Mutations in a nanobody against a Microgenomates nucleotidyltransferase domain

A leucine on a strand near the target's C terminus stands out in this site, where it forms a hydrophobic patch with side chains from the opposite end of the chain. The target is a polymerase beta nucleotidyltransferase domain-containing protein from the Microgenomates group, possibly a single domain of it, and the binder is a nanobody. All structures and binding outcomes here are predicted by a model, and none is measured experimentally.

Target sequence: MNINIDTKKLQDICETYDISYLGLFGSYAIGQEREDSDVDLLVDFNNTKSLLEKGRVLIELQNLFNREVDLVSRKNIKPSLKPFINNQLITLYGEK

Starting nanobody: EVQLVESGGGLVQAGGSLRLSCVASGITDGFNNAAWYRQPPGNERDWVATIFGDLLTYADSVKGRFTVSRDNAKNTLYLQMNSLEPEDTATYYCWDASRNIWGQGTLVTVSS

Predicted structure:
Amino acid sequence: MNINIDTKKLQDICETYDISYLGLFGSYAIGQEREDSDVDLLVDFNNTKSLLEKGRVLIELQNLFNREVDLVSRKNIKPSLKPFINNQLITLYGEK
Amino acid sequence: EVQLVESGGGLVQAGGSLRLSCVASGITDGFNNAAWYRQPPGNERDWVATIFGDLLTYADSVKGRFTVSRDNAKNTLYLQMNSLEPEDTATYYCWDASRNIWGQGTLVTVSS
């Protein structure tokens, strides 16, 4: 199932919230998503964000994808999950 | 079973253009989620461009010069590279993210 995403809105969100990296993993990355699947996104920020700011980022990304988003910070990934994420992480914004 | 083969690399003068192709064999549904990466000599593999559905994203170093596209009737991913600079010298790899398979790479050398 294809997702239509406005590239300019993606860039605007990342710039507005000082996102240094945004990547896609999980079922959407491997093409095995269901209609009700969450979009799994890995995020890094250039600076520390408050809970309110992170909540705003989540809402903006859910509006962009028109889907539920599961937003994971790189620092919060369990070590056991890192190989699975790193193996099929699709870069959407930024480098690293 | 599924293999990706890049082609179109070579030696080019600075300011020139090249178009890279990545042909996928053994599939009928083409590319959906794919990317180009490059590995400069002696360095790590760097991200160049992503195609995800209709979303096209580019590394800052190539924005405005490179264009990723696909022709799924031909099972082919393209990278159009314009205004090439010596810093673009690298082995370029295509990646089918959905299947997690990589091509063998094609060398691009940009001379000053």
């Amino acid at each position: 199932m294809n997702i239509n995403i406005d590239t300019k809105k993606l860039q605007d969100i990342c710039e507005t919230y000082d996102i240094s990296y945004l990547g896609l993993f999980g079922s959407y990355a491997i093409g095995q998503e269901r209609e009700d699947s969450d979009v799994d996104l890995l995020v890094d920020f250039n600076n520390t964000k408050s809970l309110l700011e992170k909540g705003r980022v989540l809402i903006e990304l859910q509006n962009l994808f028109n889907r539920e988003v599961d937003l994971v910070s790189r620092k919060n990934i369990k070590p056991s999950l890192k190989p699975f994420i790193n193996n099929q992480l699709i870069t959407l914004y930024g480098e690293k | 079973e599924v293999q990706l083969v890049e082609s179109g690399g070579g030696l080019v003068q600075a300011g020139g253009s090249l178009r890279l192709s990545c042909v996928a064999s053994g599939i009928t549904d083409g590319f959906n989620n794919a990317a180009w990466y490059r590995q400069p000599p002696g360095n790590e593999r760097d991200w160049v461009a992503t195609i995800f559905g209709d979303l096209l994203t580019y590394a800052d170093s190539v924005k405005g010069r490179f264009t990723v596209s696909r022709d799924n009737a031909k099972n082919t991913l393209y990278l159009q590279m314009n205004s090439l600079e010596p810093e673009d010298t690298a082995t370029y790899y295509c990646w089918d993210a959905s299947r997690n398979i990589w091509g063998q790479g094609t060398l691009v050398t940009v001379s000053s």

Residues are numbered sequentially along each chain, without an antibody numbering scheme. In the starting model, F52, L55 and T57 of the binder's CDR2 surround that leucine, target L92, while binder T50 and T57 hydrogen bond to the backbone of its strand. Framework W47 lies against target T91 and G94. N33 of CDR1 bonds to the backbone of target Y28, and W95, A97 and N100 of CDR3 cover target Q88 to I90. Each step mutates the running best and is compared with it.

Step 1 changes N to M at position 33 and L to F at position 55, and predicted binding is far weaker. Binder N33 originally touches target I90 alongside its bond to Y28, and binder L55 sits among target I5, T7, L10 and L92. The model cannot place the variant reliably, so its contacts are unknown. Methionine lacks the amide that suits a backbone partner, and phenylalanine may fit the patch differently, but the two effects cannot be separated.

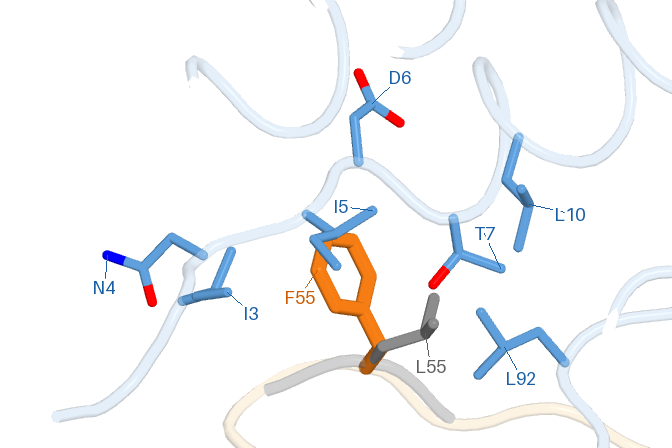
L to F at position 55 is overlaid on the earlier pose near target I5, T7, L10 and L92, with the old side chain gray, the new one orange and target residues blue. The close-ups each come from a single predicted structure, whose polar contacts are dashed; the text goes by what most predictions agree on, which may be fewer bonds.

Step 2, S to T at position 98 with N to F at position 100, comes out far behind in the prediction. In the running best, S98 of CDR3 only grazes target A29 and I30, and binder N100 rests against target Q88. No dependable arrangement emerges for the variant. A large nonpolar ring may be a poor neighbor for that glutamine, although the added branch at position 98 could also contribute.

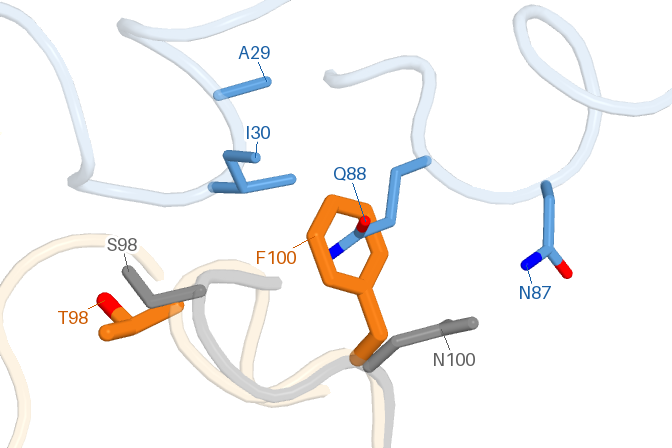
S to T at position 98 and N to F at position 100 are overlaid on the earlier pose beside target A29, I30, N87 and Q88.

Step 3 changes F to Y at position 52 and leaves computed binding about level. The phenylalanine contacts target I3, I5, L24, Y28 and L92. The tyrosine keeps the packing against I5 and L24 and hydrogen bonds to the backbone of Y28, while binder N32 gains a bond to target N2. New polar contacts plausibly offset lost hydrophobic ones, and the starting design remains the running best.

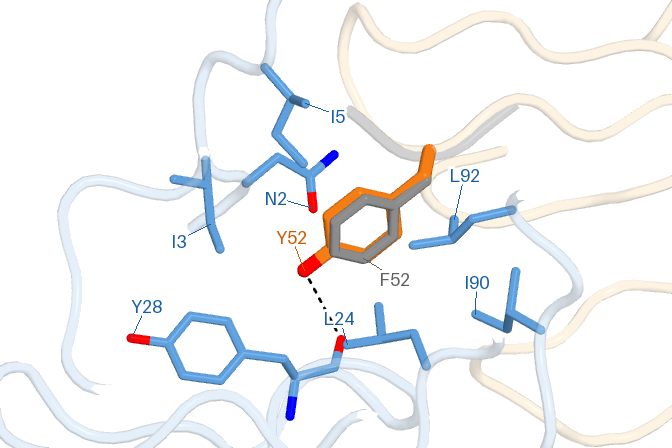
F to Y at position 52 is shown among target I3, I5, L24, Y28 and L92.

In step 4, L to E at position 55 and N to S at position 100 are computed to be highly unfavorable. The variant has no trustworthy pose from which to read contacts. Glutamate would bring a charge to the largely nonpolar surface that leucine covers, formed by target I5, T7, L10 and L92, and burying an unpaired charge is generally costly. The shorter serine might also fail to reach target Q88.

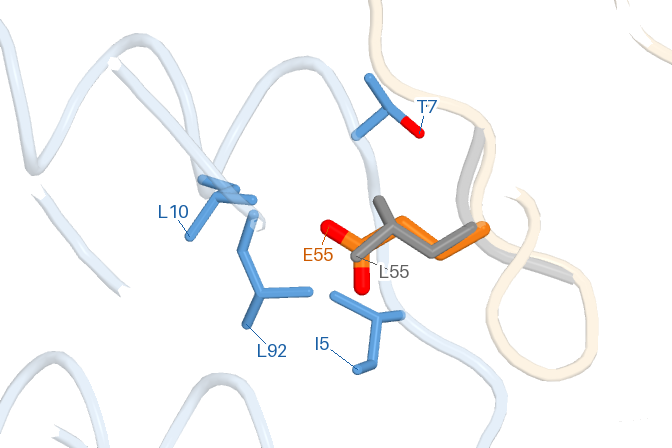
L to E at position 55 is overlaid on the earlier pose against target I5, T7, L10 and L92.

Step 5 changes W to Y at position 95, and computed binding goes down. The CDR3 tryptophan spreads across target Q88, L89 and I90, whereas tyrosine only brushes N87 and Q88. Binder N33 also loses its contact with target I90. Since this mutation stands alone, it suggests that the breadth of the indole matters and that a smaller aromatic ring covers this stretch less well. Tryptophan stays.

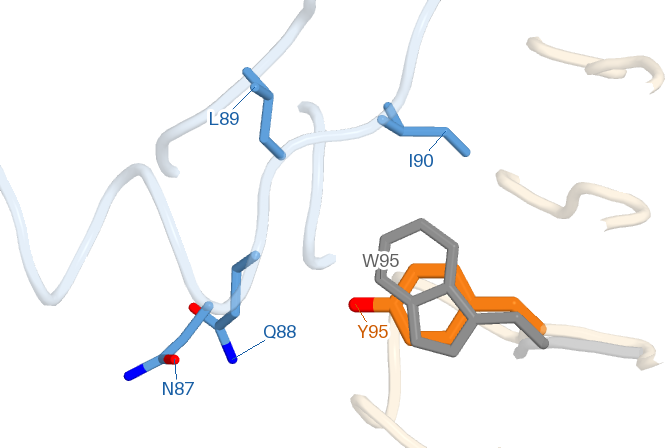
W to Y at position 95 is shown beside target N87, Q88, L89 and I90.

Step 6 changes L to Y at position 55, and predicted binding is stronger. Tyrosine retains the leucine's contacts with target I5, T7, L10 and L92 and adds a hydrogen bond to the L92 backbone, while binder T57 loses its own bond to that backbone. The likely advantage is a ring that covers the hydrophobic patch together with a hydroxyl that satisfies the strand.

Nearby, binder W47 moves from target G94 to E95, and binder D60 gains a backbone hydrogen bond with E95, although this brings like charges close together. These shifts may also affect the result. Y55 is carried forward.

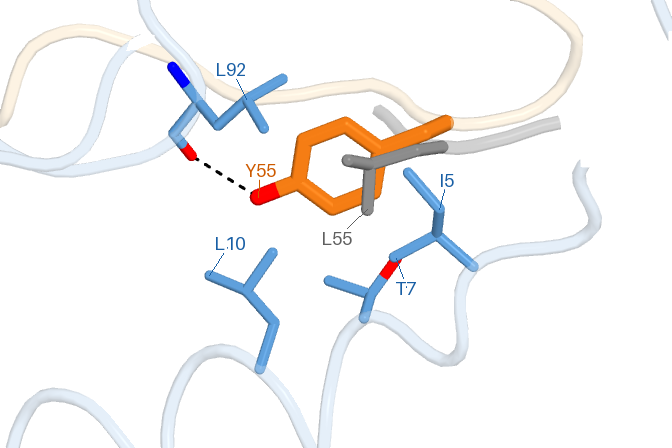
L to Y at position 55 is shown with target I5, T7, L10 and L92.

Step 7 combines F to Y at position 52 with S to P at position 98 and comes out ahead in the prediction. Binder F52 by now contacts target M1, I5, L24, I90 and L92. Tyrosine instead lies against N2, I3, I5 and L24 and hydrogen bonds to the I3 backbone. Proline settles onto target I30, which serine scarcely reaches, and binder N33 gains a bond to target N2.

The same tyrosine makes little difference in step 3, so the gain may come from proline, which also stiffens a loop, or from the different placement of Y52 once Y55 is present. Both mutations join the running best.

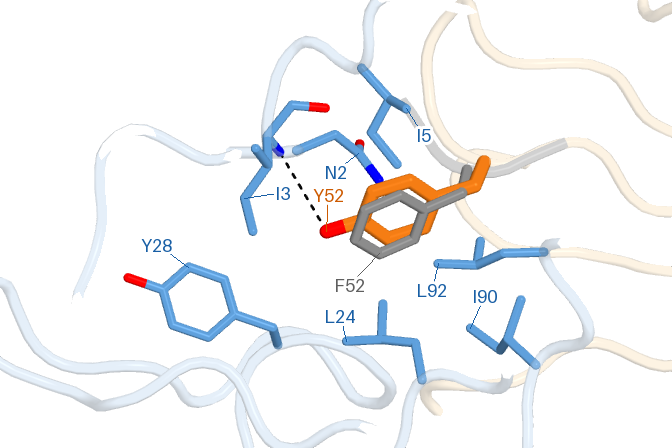
F to Y at position 52 is shown near target N2, I3, I5, L24, I90 and L92.

In step 8, A to V at position 97 and R to N at position 99 are together expected to help. Alanine touches only target I90, while the larger valine also reaches Q88. Binder T50 picks up contact with target I90, and binder W95 exchanges I90 for target N87. Position 99 makes no consistent contact before or after. Fuller packing by valine is a reasonable explanation, but an indirect effect of removing the arginine's charge cannot be excluded. Both mutations are kept.

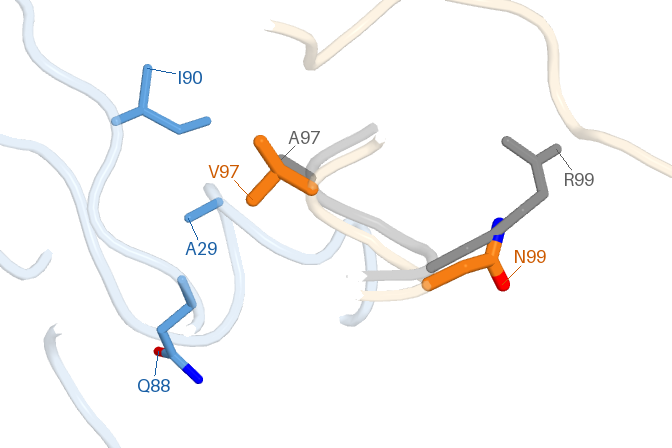
A to V at position 97 and R to N at position 99 are shown with target A29, Q88 and I90.

With N to G at position 33 and G to P at position 53, step 9 sends computed binding sharply down. Binder N33 in the running best hydrogen bonds to target N2 and to the backbone of Y28 and A29, and it leans on I90. Binder G53 just skims target N2. The variant cannot be positioned with confidence. Glycine at 33 removes the side chain behind that polar network, and proline may distort the CDR2 turn, so either could be responsible.

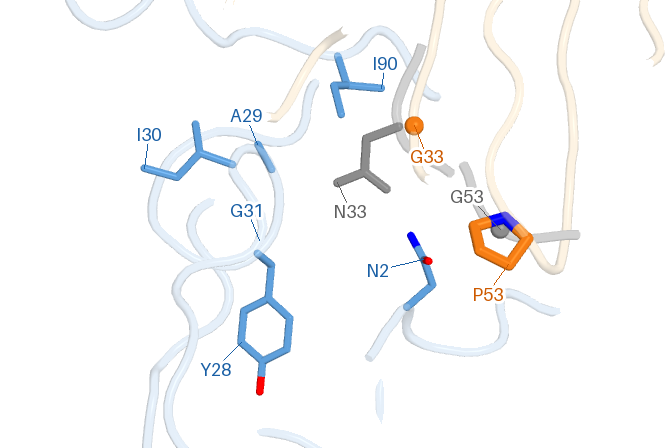
N to G at position 33 and G to P at position 53 are overlaid on the earlier pose near target N2, Y28, A29 and I90.

Step 10 changes T to S at position 50 and Y to H at position 52, and predicted binding is much weaker. The model finds no convincing complex. Serine could in principle keep the threonine's bond to the backbone of target T91, but it lacks the methyl group that probably meets I90. Histidine is shorter and more polar than tyrosine, and may neither cover target I5 and L24 nor reach the I3 backbone.

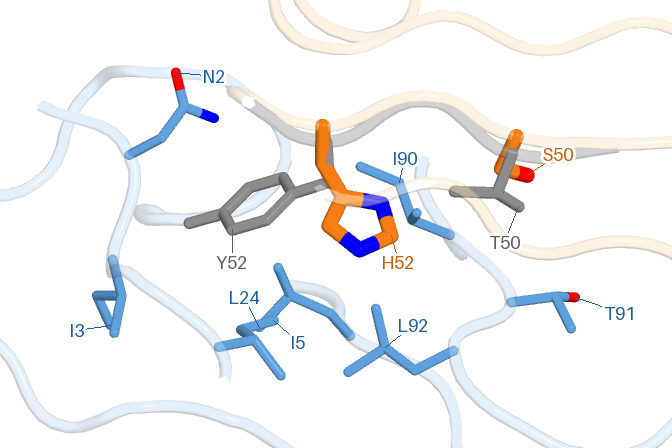
T to S at position 50 and Y to H at position 52 are overlaid on the earlier pose among target I3, I5, L24, I90 and T91.

Step 11, P to I at position 98 with N to S at position 100, is expected to hurt considerably. Binder P98 rests on target I30 and binder N100 now on target N87, while the variant's placement is too uncertain to assign contacts. Losing proline may loosen CDR3, and serine may fall short of the target helix. Position 100 also changes in steps 2 and 4, but never alone, so its role remains unproven.

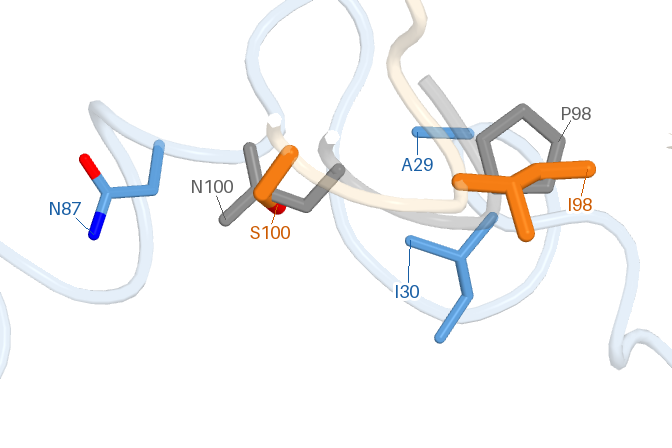
P to I at position 98 and N to S at position 100 are shown with target A29, I30 and N87.

Step 12 changes Y to F at position 52 and V to G at position 97, and the pair comes out far behind in the prediction. The nanobody shifts on the target. Its residue 52 leaves target N2, I3 and L24 to lie against I5, T7, L10 and L92, the patch that Y55 occupies in the running best. Glycine gives up the valine's contacts with target Q88 and I90 and only grazes N2 and I3. Binder N33 loses its bond to target N2, and binder W47 and D60 lose their packing and bond with target E95. The hydroxyl, the valine or both may help hold the binder in register.

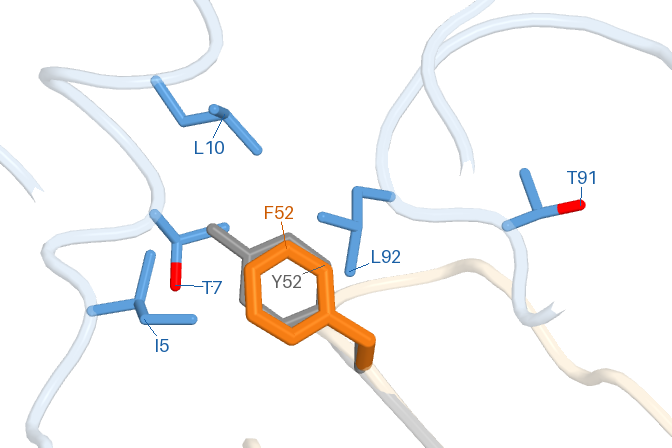
Y to F at position 52 is shown near target I5, T7, L10 and L92, with the earlier binder overlaid on the new pose.

In step 13, N to H at position 33 and Y to W at position 52 are computed to be strongly unfavorable. The pose moves, and neither new side chain keeps a stable contact, so the bonds from these positions to target N2, I3, Y28 and A29 disappear. Binder Y55 also parts from target L10, and binder N100 from target N87. Both replacements are bulkier, and one or both may be too large for the original arrangement.

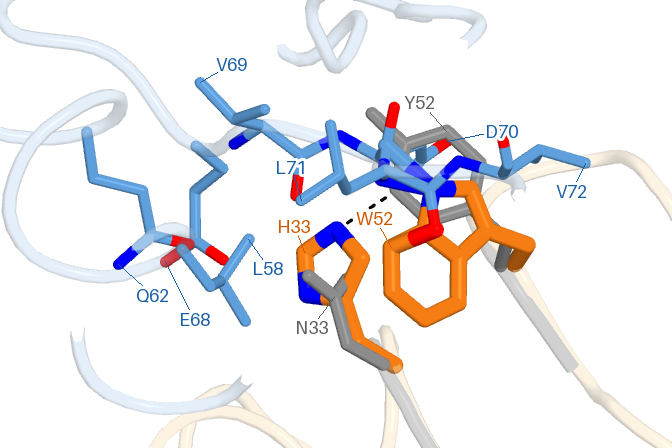
N to H at position 33 and Y to W at position 52 are shown with target L58, Q62 and E68 to V72, with the earlier binder overlaid on the new pose.

Step 14 introduces T to F at position 57 and V to T at position 97, and computed binding drops steeply. Beforehand, binder T57 touches target L92, and binder V97 touches target Q88 and I90. Afterward, no pose is reliable. Phenylalanine may crowd the strand, while threonine keeps the valine's shape but would put a hydroxyl near the nonpolar I90.

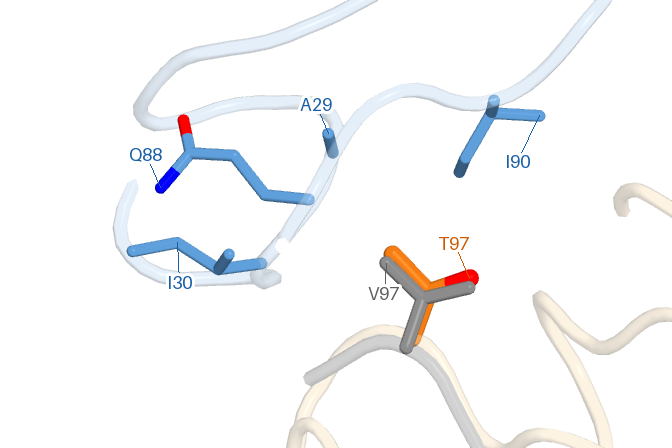
V to T at position 97 is overlaid on the earlier pose beside target A29, I30, Q88 and I90.

Step 15 pairs Y to F at position 52 with G to Y at position 53, and predicted binding is far weaker. The new contacts are uncertain because the complex is poorly defined. Phenylalanine has no hydroxyl to bond to the backbone of target I3, and a large ring may not fit where glycine passes lightly by target N2.

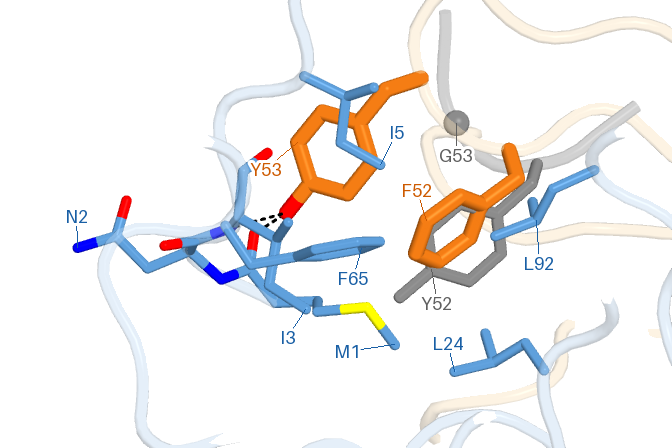
Y to F at position 52 and G to Y at position 53 are shown among target M1, N2, I3, I5 and L24.

In step 16, Y to I at position 52 and T to M at position 57 are expected to hurt greatly. The model again settles on no credible placement. Isoleucine offers neither the ring that lies against target I5 and L24 nor the hydroxyl that meets I3, and the long, flexible methionine may fit against target L92 less neatly than threonine.

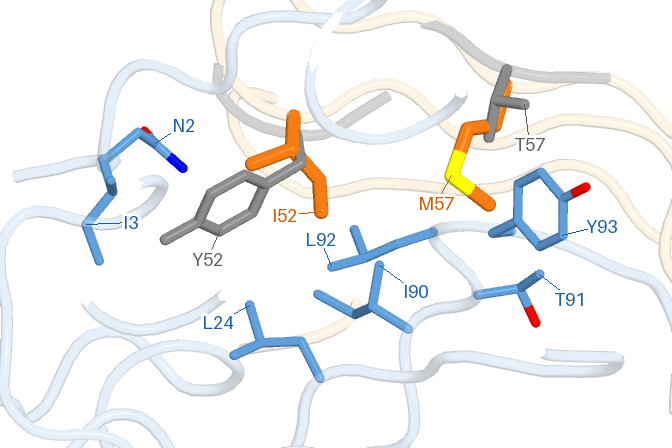
Y to I at position 52 and T to M at position 57 are overlaid on the earlier pose near target I3, L24, T91 and L92.

The best design overall is the one from step 8, carrying Y52, Y55, V97, P98 and N99. Its predicted binding is far stronger than that of the starting nanobody, and its interface is modelled with confidence.

Final nanobody: EVQLVESGGGLVQAGGSLRLSCVASGITDGFNNAAWYRQPPGNERDWVATIYGDYLTYADSVKGRFTVSRDNAKNTLYLQMNSLEPEDTATYYCWDVPNNIWGQGTLVTVSS

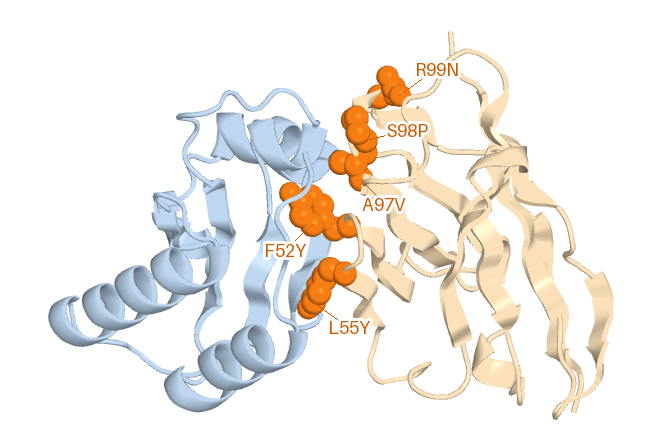
The whole final complex is shown with the target pale blue, the binder pale orange and the side chains that differ from the start as orange spheres.

The predictions favor a binder that covers this target's hydrophobic side chains while hydrogen bonding to the backbone beside them. In CDR2 that means tyrosine at 55, over target I5, L10 and L92, and tyrosine at 52, against target I3, I5 and L24, with compact threonines at 50 and 57 along the strand. Binder N33 links target N2, Y28 and A29, and framework W47 covers target T91 and E95. In CDR3 the predictions favor a broad tryptophan at 95 across target N87 to L89, modest nonpolar side chains at 97 and 98 against target I90 and I30, and a retained asparagine at 100.

The clearest thing to avoid is a smaller ring at binder position 95. The predictions also disfavor a negative charge at 55, bulk at 57, glycine or threonine at 97, and replacement of N33, T50, Y52, G53, P98 or N100, although these cautions come from paired mutations and are less certain for any single position.